The target is dTDP-4-dehydrorhamnose 3,5-epimerase from Alphaproteobacteria, an enzyme of rhamnose biosynthesis, and the sequence may cover just one domain of it.

Target sequence: MTKNEFKSEIENLIISPLKQIIDERGKIMHMLKKDSEIFSSFGEIYFSTLNPGIIKGWHSHKKSVSNLSVIHGFVKLVIFDGRTKSKSKDKLQILNLSEVNYYLITIPPGVWYSFKNIAQEKTIIANCSTLQYDEKECLKMPINDPAIPFFW

The site spans strands carrying the target's F74, K76, I94, N96, Y103 and K116, with loops supplying E5, F6, V100, N101, I118, Q120 and E121. The binder is a 76-residue minibinder that faces this site with its own strands.

Starting binder: MKKKVVKEISKEKFEEIKEKLKEYDAEQAMIKEDAATVVDKDDNIIIIQKQGDKYIVELTVEEEKLDEILKYLGLQ

In silico complex, binder last:
Amino acid sequence: MTKNEFKSEIENLIISPLKQIIDERGKIMHMLKKDSEIFSSFGEIYFSTLNPGIIKGWHSHKKSVSNLSVIHGFVKLVIFDGRTKSKSKDKLQILNLSEVNYYLITIPPGVWYSFKNIAQEKTIIANCSTLQYDEKECLKMPINDPAIPFFW
Amino acid sequence: MKKKVVKEISKEKFEEIKEKLKEYDAEQAMIKEDAATVVDKDDNIIIIQKQGDKYIVELTVEEEKLDEILKYLGLQ
Repeated sequence: MTKNEFKSEIENLIISPLKQIIDERGKIMHMLKKDSEIFSSFGEIYFSTLNPGIIKGWHSHKKSVSNLSVIHGFVKLVIFDGRTKSKSKDKLQILNLSEVNYYLITIPPGVWYSFKNIAQEKTIIANCSTLQYDEKECLKMPINDPAIPFFW
Repeated sequence: MKKKVVKEISKEKFEEIKEKLKEYDAEQAMIKEDAATVVDKDDNIIIIQKQGDKYIVELTVEEEKLDEILKYLGLQ
């Protein structure tokens, strides 16, 4: 069991701690900068909200890289490597993320992800992707699809 | 049923809890100078954080576990 830090177990999945600046007025939550080693291109930024207990996924992208960050609430994020030529093929990684445990998760193309709001409040996830949304580029599987060896 | 508890604590209590959380039986833990987050296998969540000059503990835990966790943290 992982106790004190996140390390990537999936090839090309990047887990980056993010900076927050907190004072009496509130906070600034940095996510992604143009000069970051992570940044390659800008396609689209959007925010997903989840009510308590809601599960979304499984999602994957053919070419787009997803940069995800939990900016409010608390999420269990599950990542599955279904890529046939990956060194980490069939690996699952679980990440518990929040605005306190604040990370950028960079998910490469071909990698599946699903997330559940484990907080008692609405969760907000920011996504900054390298490509603009295209329905033909987005792949989906049911939450209970047996191709992914994880049960919610 | 999960319950959410938020309390302000002293700096001394914050440091005490931070040390205790290092030994907590967790699925995942992050322990930093000014914050710590622990999630166990039943998705019970313990958060401590410095917010400006205040120190906060936030619990999101199963109701039947709340008393046990509060005692463990020295908050009861």

All structures and outcomes here are computed, and none comes from a laboratory measurement. Each candidate adds mutations to the running best, which begins as the starting binder. Mutated positions always belong to the binder.

## Candidate 1

What happens with Q to L at position 28 and M to Q at position 30, both in strand 2?

Result: Predicted affinity falls. L28 still touches the target's N96 but cannot make the hydrogen bonds that Q28 forms there, and the binder's E27 loses its bond to N96 too. Q30 gains contact with the target's F6 and a hydrogen bond to Y103, apparently too little to compensate. The starting binder stays.

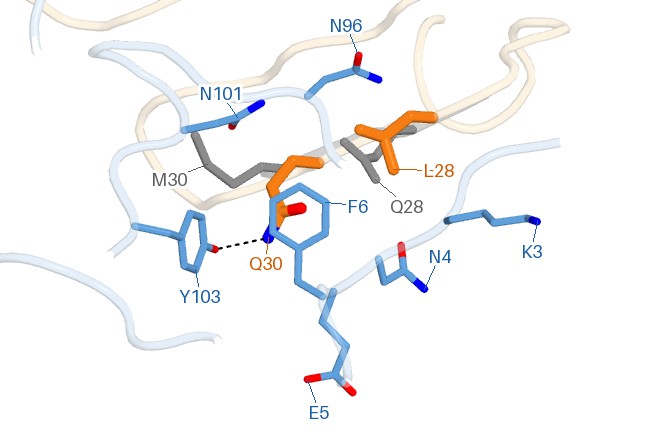
Q to L at 28 and M to Q at 30 near the target's F6, N96 and Y103, with old side chains gray, new ones orange and target residues blue. These views use one predicted model apiece and draw its polar contacts as dashes; a bond that most other predictions lack is treated as absent in the text.

## Candidate 2

How do the loop mutations Y to W at position 24 and D to A at position 25 fare?

Result: The pair lowers predicted affinity and is dropped. Neither position holds a steady target contact before or after. The nearby binder residue E27 loses its hydrogen bond to the target's N96, so the effect may be indirect.

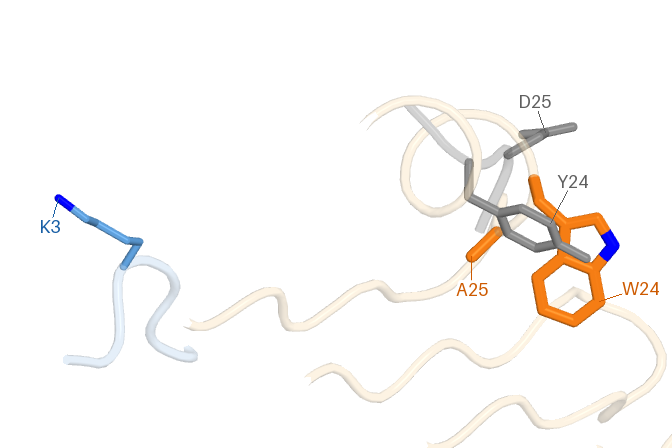
Y to W at 24 and D to A at 25, with the target's K3.

## Candidate 3

What follows from D to E at loop position 25 and E to R at position 27 in strand 2?

Result: Predicted affinity falls sharply, and the binder cannot be placed reliably. D25 has no lasting target contact, but E27 forms a salt bridge with the target's K76 and a hydrogen bond to N96. Arginine would set a positive charge against that lysine, a plausible cause. Neither mutation is kept.

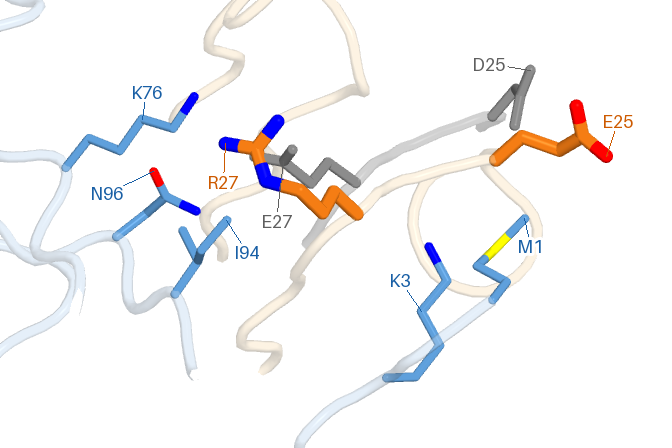
E to R at 27 and D to E at 25, with the target's K76, I94 and N96.

## Candidate 4

What about E to S at position 27, with V to Y at position 39 in strand 3?

Result: There is a fall in predicted affinity. Short, uncharged S27 gives up the salt bridge to the target's K76 and only grazes N96. Y39 keeps valine's contacts with the target's F74 and N96, reaches I118 and hydrogen-bonds to N101. However, the binder shifts and its T37 leaves F74, so the larger ring may bring costs of its own. The running best stands.

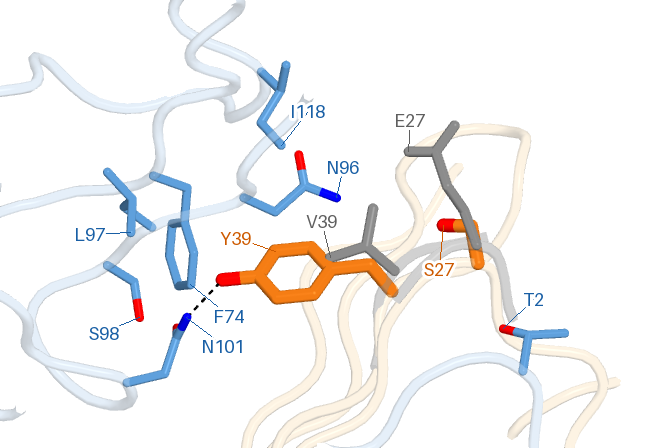
V to Y at 39 and E to S at 27, with the target's F74, N96, N101 and I118.

## Candidate 5

How does Q to L at position 28 do alongside K to F at loop position 41?

Result: Predicted affinity falls steeply, with no dependable binding arrangement, and the candidate is discarded. Leucine again removes the amide that bonds to the target's N96. K41 has no steady target contact to lose, so the contacts cannot explain why this pairing does so poorly.

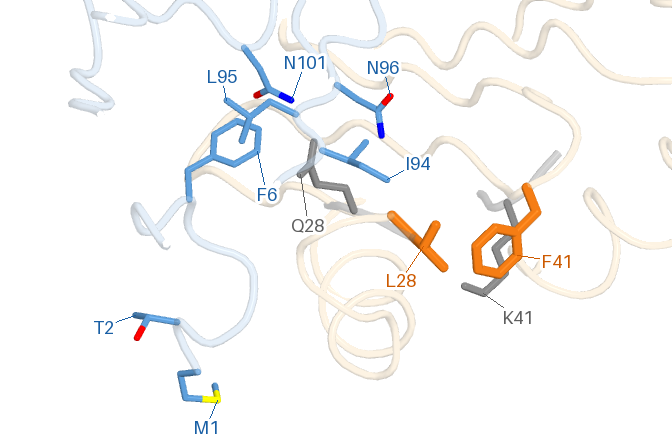
Q to L at 28 and K to F at 41, with the target's F6, I94 and N96.

## Candidate 6

What comes of M to W at position 30, with I to L at position 47 in strand 4?

Result: Predicted affinity rises greatly. M30 touches only the target's N101, whereas W30 lies against F6, V100, N101 and Y103 and hydrogen-bonds to Y103. A broad indole with an NH donor seems well suited to this partly aromatic patch. L47 keeps the target's V100 but loses F74. Tryptophan is the likelier contributor, though it is not tested alone. Both mutations enter the running best.

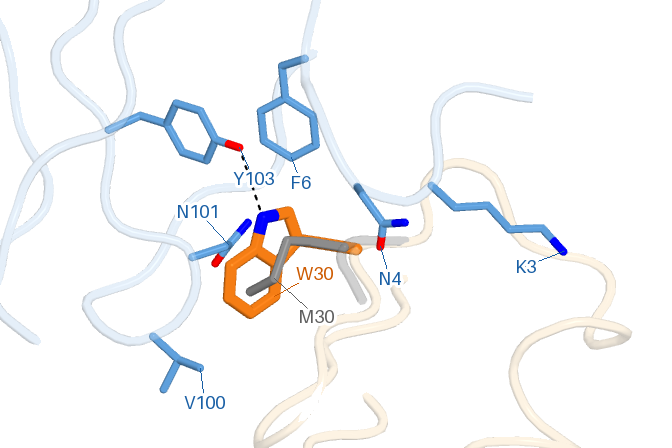
M to W at 30, with the target's F6, V100, N101 and Y103.

## Candidate 7

What is the effect of E to Y at position 27 and L to S at position 47?

Result: A large fall in predicted affinity comes with an uncertain placement of the binder. Tyrosine lacks the charge that pairs E27 with the target's K76, and serine is a small, polar substitute for the leucine resting on V100. Either could be responsible, and both are dropped.

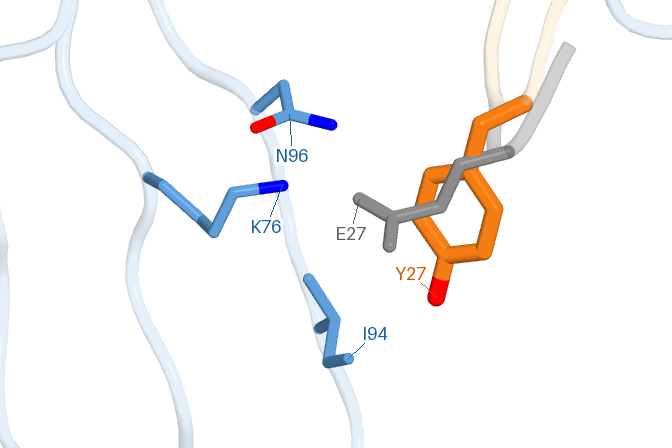
E to Y at 27, with the target's K76, I94 and N96.

## Candidate 8

Where do W to Y at position 30 and T to N at position 37 in strand 3 lead?

Result: Predicted affinity falls. Y30 touches the same target residues as tryptophan but lacks the hydrogen bond to Y103. N37 stays on the target's F74 and trades contact with V100 for a hydrogen bond to N101. An aromatic ring at 30 may be only part of what tryptophan offers. The running best is unchanged.

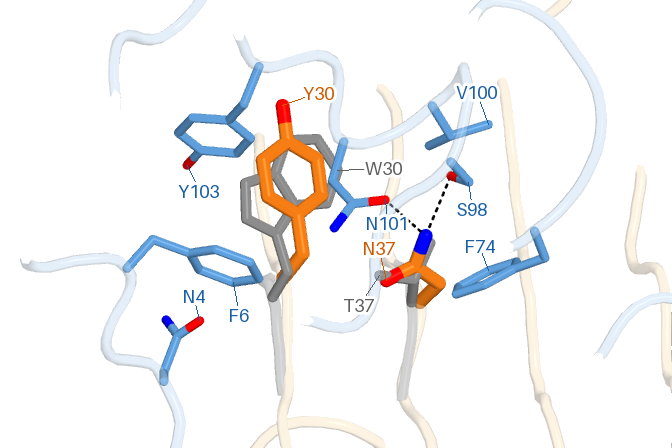
W to Y at 30 and T to N at 37, with the target's F74, V100, N101 and Y103.

## Candidate 9

What do D to N at position 43 and L to A at position 47, both in strand 4, change?

Result: They bring a steep fall in predicted affinity and are not kept. D43 forms salt bridges with the target's K76 and K116, which neutral N43 replaces with a hydrogen bond to K76. A47 no longer reaches the target's V100. The binder's W30 also moves off V100 and Y103 toward F74 and N96, suggesting that bulk at 47 helps position the indole.

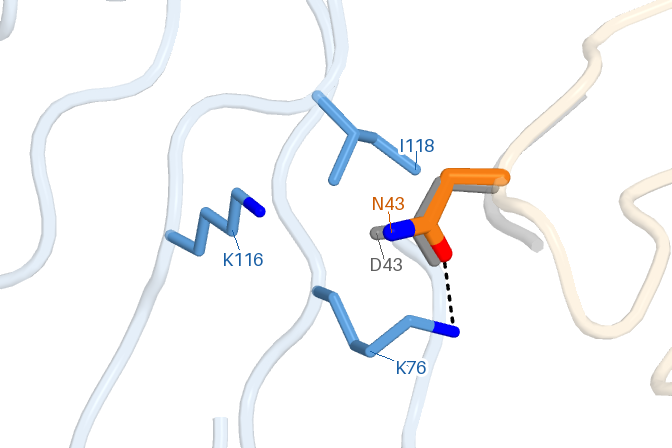
D to N at 43, with the target's K76, K116 and I118.

## Candidate 10

How does the binder respond to K to R at position 22 in helix 1 and T to D at position 37?

Result: Predicted affinity holds about level. K22 only brushes the target's M1, and R22 has no steady contact. D37 keeps the target's F74, loses V100 and hydrogen-bonds to S98 and N101, so polar gains may offset the lost nonpolar contact. The running best stays.

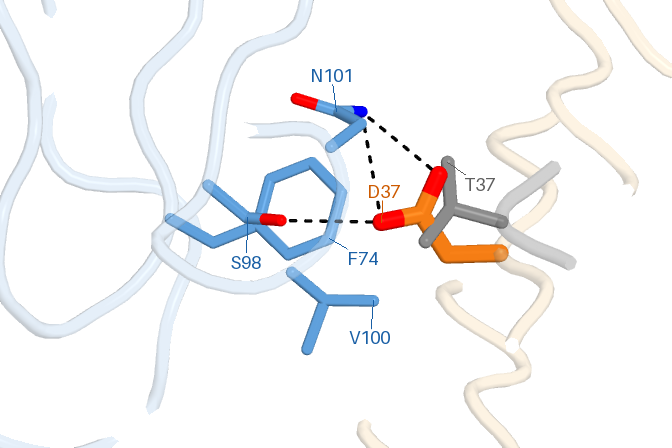
T to D at 37, with the target's F74, S98, V100 and N101.

## Candidate 11

What happens with Q to M at position 28 and A to N at position 35 in strand 3?

Result: Predicted affinity falls markedly. M28 touches the target's F6 and N96 but cannot reproduce glutamine's hydrogen bonds to the backbone of I94 and N96. N35 loses alanine's faint contact with the target's V100, and the binder's W30 and T37 also leave V100. Both losses probably matter, and neither mutation is retained.

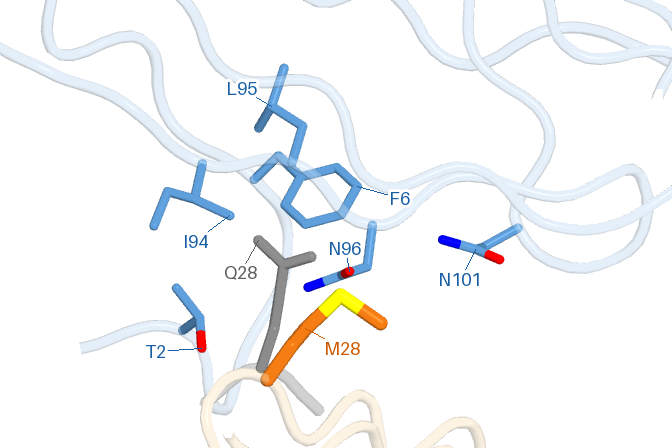
Q to M at 28, with the target's F6, I94 and N96.

## Candidate 12

What about K to R at position 32 in strand 2, with T to I at position 37?

Result: Predicted affinity rises. K32 merely skims the target's N4, while R32 hydrogen-bonds to Y103. I37 keeps threonine's branched shape and its contacts with the target's F74 and V100, adds N101 and presents a more hydrophobic surface. Either mutation could help, and both are carried forward.

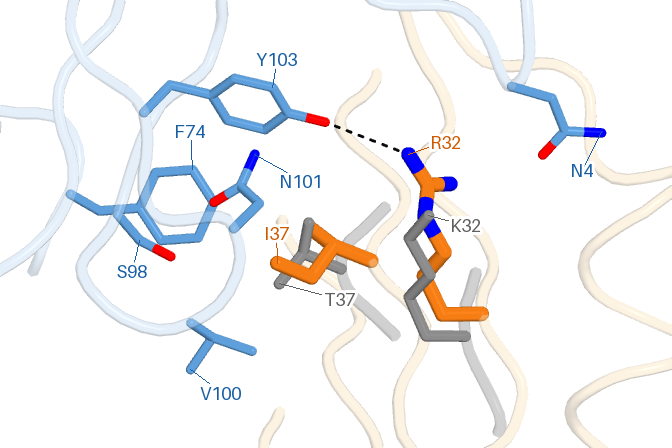
T to I at 37 and K to R at 32, with the target's F74, V100, N101 and Y103.

## Candidate 13

How do W to L at position 30 and T to Q at position 60 in strand 5 fare?

Result: The fall in predicted affinity is large. L30 retains only the target's N101, giving up F6, V100 and Y103. Q60 adds contact with the target's A119 and a hydrogen bond to the Q120 backbone, which seem a poor exchange for the indole's coverage. The pair is set aside.

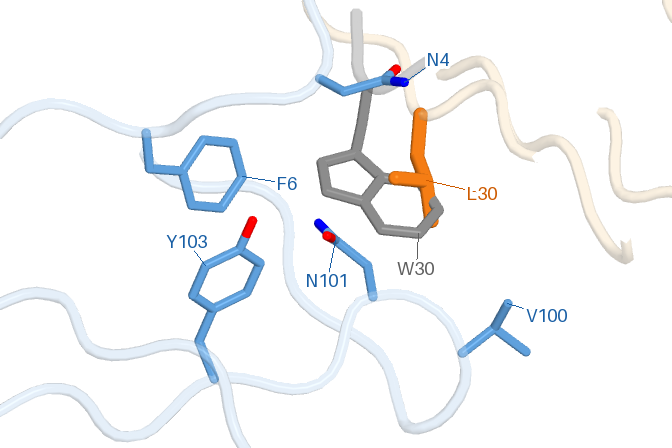
W to L at 30, with the target's F6, V100, N101 and Y103.

## Candidate 14

What follows from E to M at position 27 and I to L at position 31 in strand 2?

Result: Predicted affinity falls sharply, so the running best stands. M27 loses glutamate's contacts with the target's K76, I94 and N96, again suggesting that the carboxylate matters. Position 31 also exchanges a backbone hydrogen bond to the target's N4 for contact with K3, which may add to the loss.

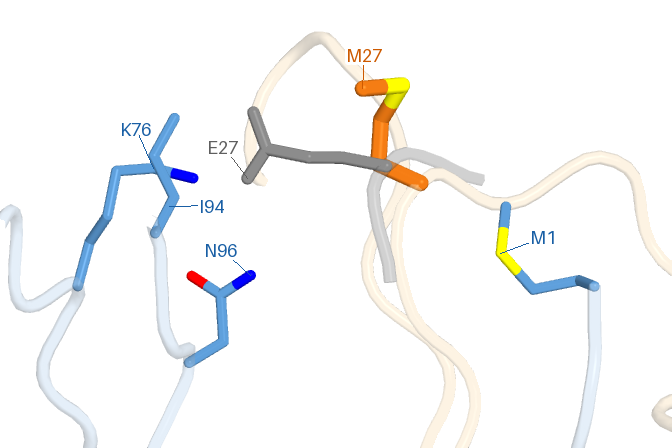
E to M at 27, with the target's K76, I94 and N96.

## Candidate 15

What comes of A to P at position 29 in strand 2 and D to H at position 43?

Result: No trustworthy complex emerges, and predicted affinity falls steeply. A29 rests against the target's K3, and proline, which lacks a backbone NH, could distort the binder's strand there. Histidine removes the negative charge facing the target's K76 and K116. Both mutations are dropped.

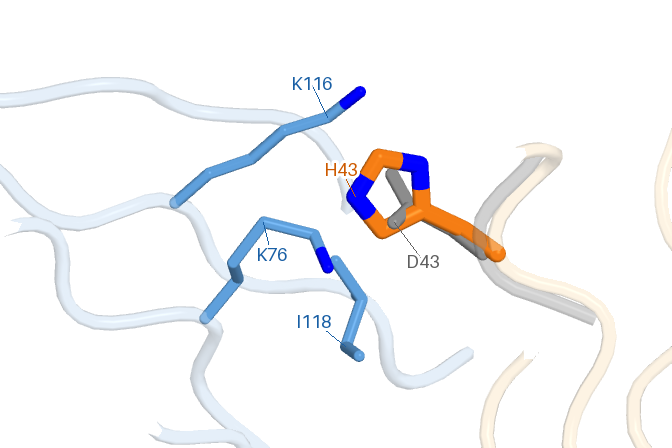
D to H at 43, overlaid on the running best's pose, with the target's K76, K116 and I118.

## Candidate 16

What is the effect of K to A at position 4 in strand 1 and I to L at position 37?

Result: Together they cause a large fall in predicted affinity and are discarded. A4 touches the target's Q120 but loses lysine's salt bridge to E121. L37 keeps the target's F74 and N101 but misses V100, and the binder's W30 loosens its contact with Y103. The lost charge pair and the altered branching are both plausible causes.

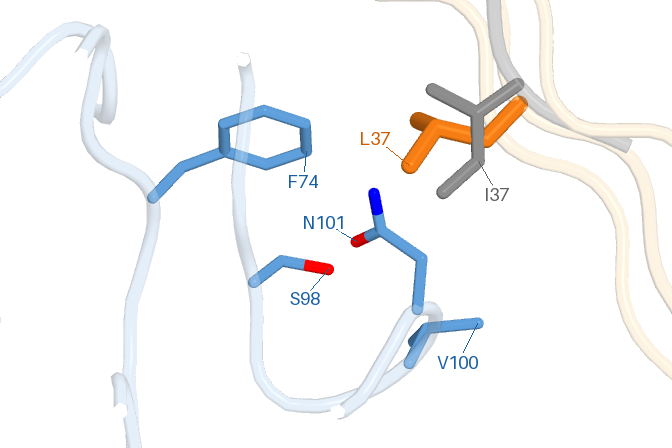
I to L at 37, with the target's F74, V100 and N101.

## Candidate 17

Where do L to E at position 21 in helix 1 and I to Y at position 37 lead?

Result: Predicted affinity falls. Y37 hydrogen-bonds to the target's N101 and the N96 backbone and stays on F74, but loses V100. Position 21 has no steady target contact in either form, though a charge there could unsettle the binder's fold. The contacts leave the cause open, and the running best stays.

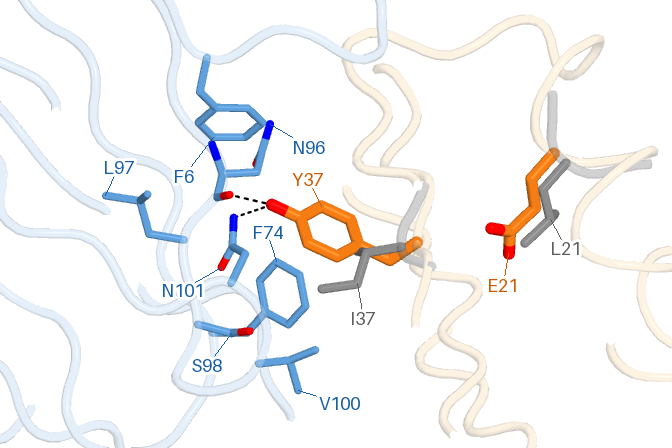
I to Y at 37 and L to E at 21, with the target's F74, N96, V100 and N101.

## Candidate 18

What do A to R at loop position 26 and L to M at position 47 change?

Result: Predicted affinity rises, and both mutations join the running best. A26 only grazes the target's K3, whereas long, positive R26 forms a salt bridge with E5. The binder's Q28 and A29 also gain hydrogen bonds to E5, while M47 keeps leucine's contact with the target's V100. The new links to E5 probably explain the gain, though methionine may contribute.

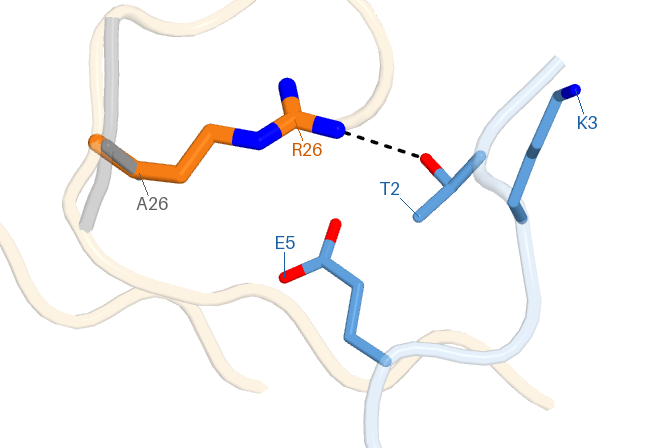
A to R at 26, with the target's T2, K3 and E5.

## Candidate 19

What happens with Q to L at position 28 and W to M at position 30?

Result: Predicted affinity falls heavily, and the candidate is dropped. L28 loses glutamine's hydrogen bonds to the target's E5, I94 and N96. M30 keeps the target's F6 and N101 but gives up V100 and Y103. The binder shifts, breaking the salt bridges from its R26 and E27, which suggests that positions 28 and 30 together hold strand 2 in place.

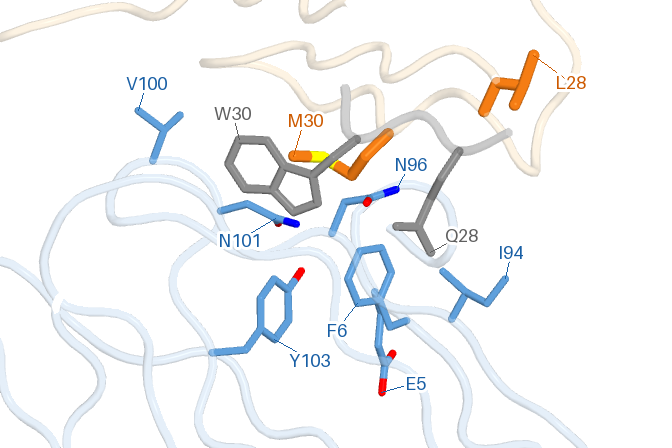
W to M at 30 and Q to L at 28, with the target's E5, F6, N96 and Y103.

## The best design and its interface

Candidate 18 is the overall best, with a confidently modelled interface and predicted affinity far above the start. It carries A to R at position 26, M to W at 30, K to R at 32, T to I at 37 and I to M at 47.

Final binder: MKKKVVKEISKEKFEEIKEKLKEYDREQAWIREDAAIVVDKDDNIIMIQKQGDKYIVELTVEEEKLDEILKYLGLQ

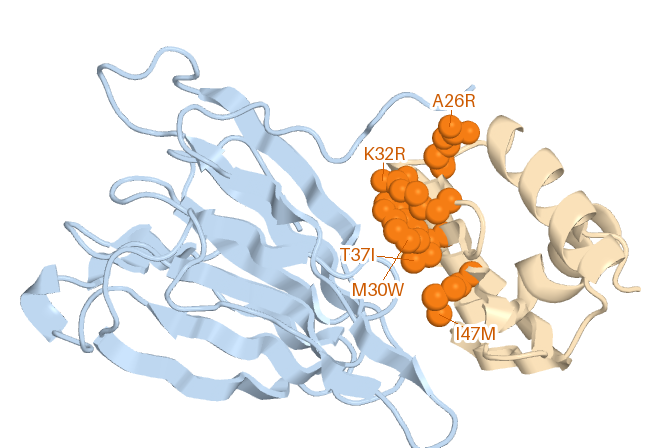
The final complex, with the target pale blue, the binder pale orange and side chains that differ from the start as orange spheres.

Because mutations come in pairs, each position's role is an inference. The predictions favor an interface centered on binder strand 2: tryptophan at 30 covering the target's F6, V100, N101 and Y103, and glutamine at 28 bonding to the target's N96 and nearby backbone. Arginine at 32 adds a hydrogen bond to the target's Y103.

They also favor matched charges, with acidic binder residues at 27 and 43 facing the target's K76 and K116, and basic ones at 26 and 4 facing its E5 and E121. The target's F74 and V100 are best met by nonpolar binder side chains: isoleucine at 37, methionine or leucine at 47, and the original V39 and I45. Position 37 also appears to tolerate threonine or aspartate.

The predictions argue against removing or reversing those charges, putting a nonpolar residue at 28, shrinking 30 or 47, or placing proline in strand 2. Extra hydrogen bonds do not reliably make up for losing these features.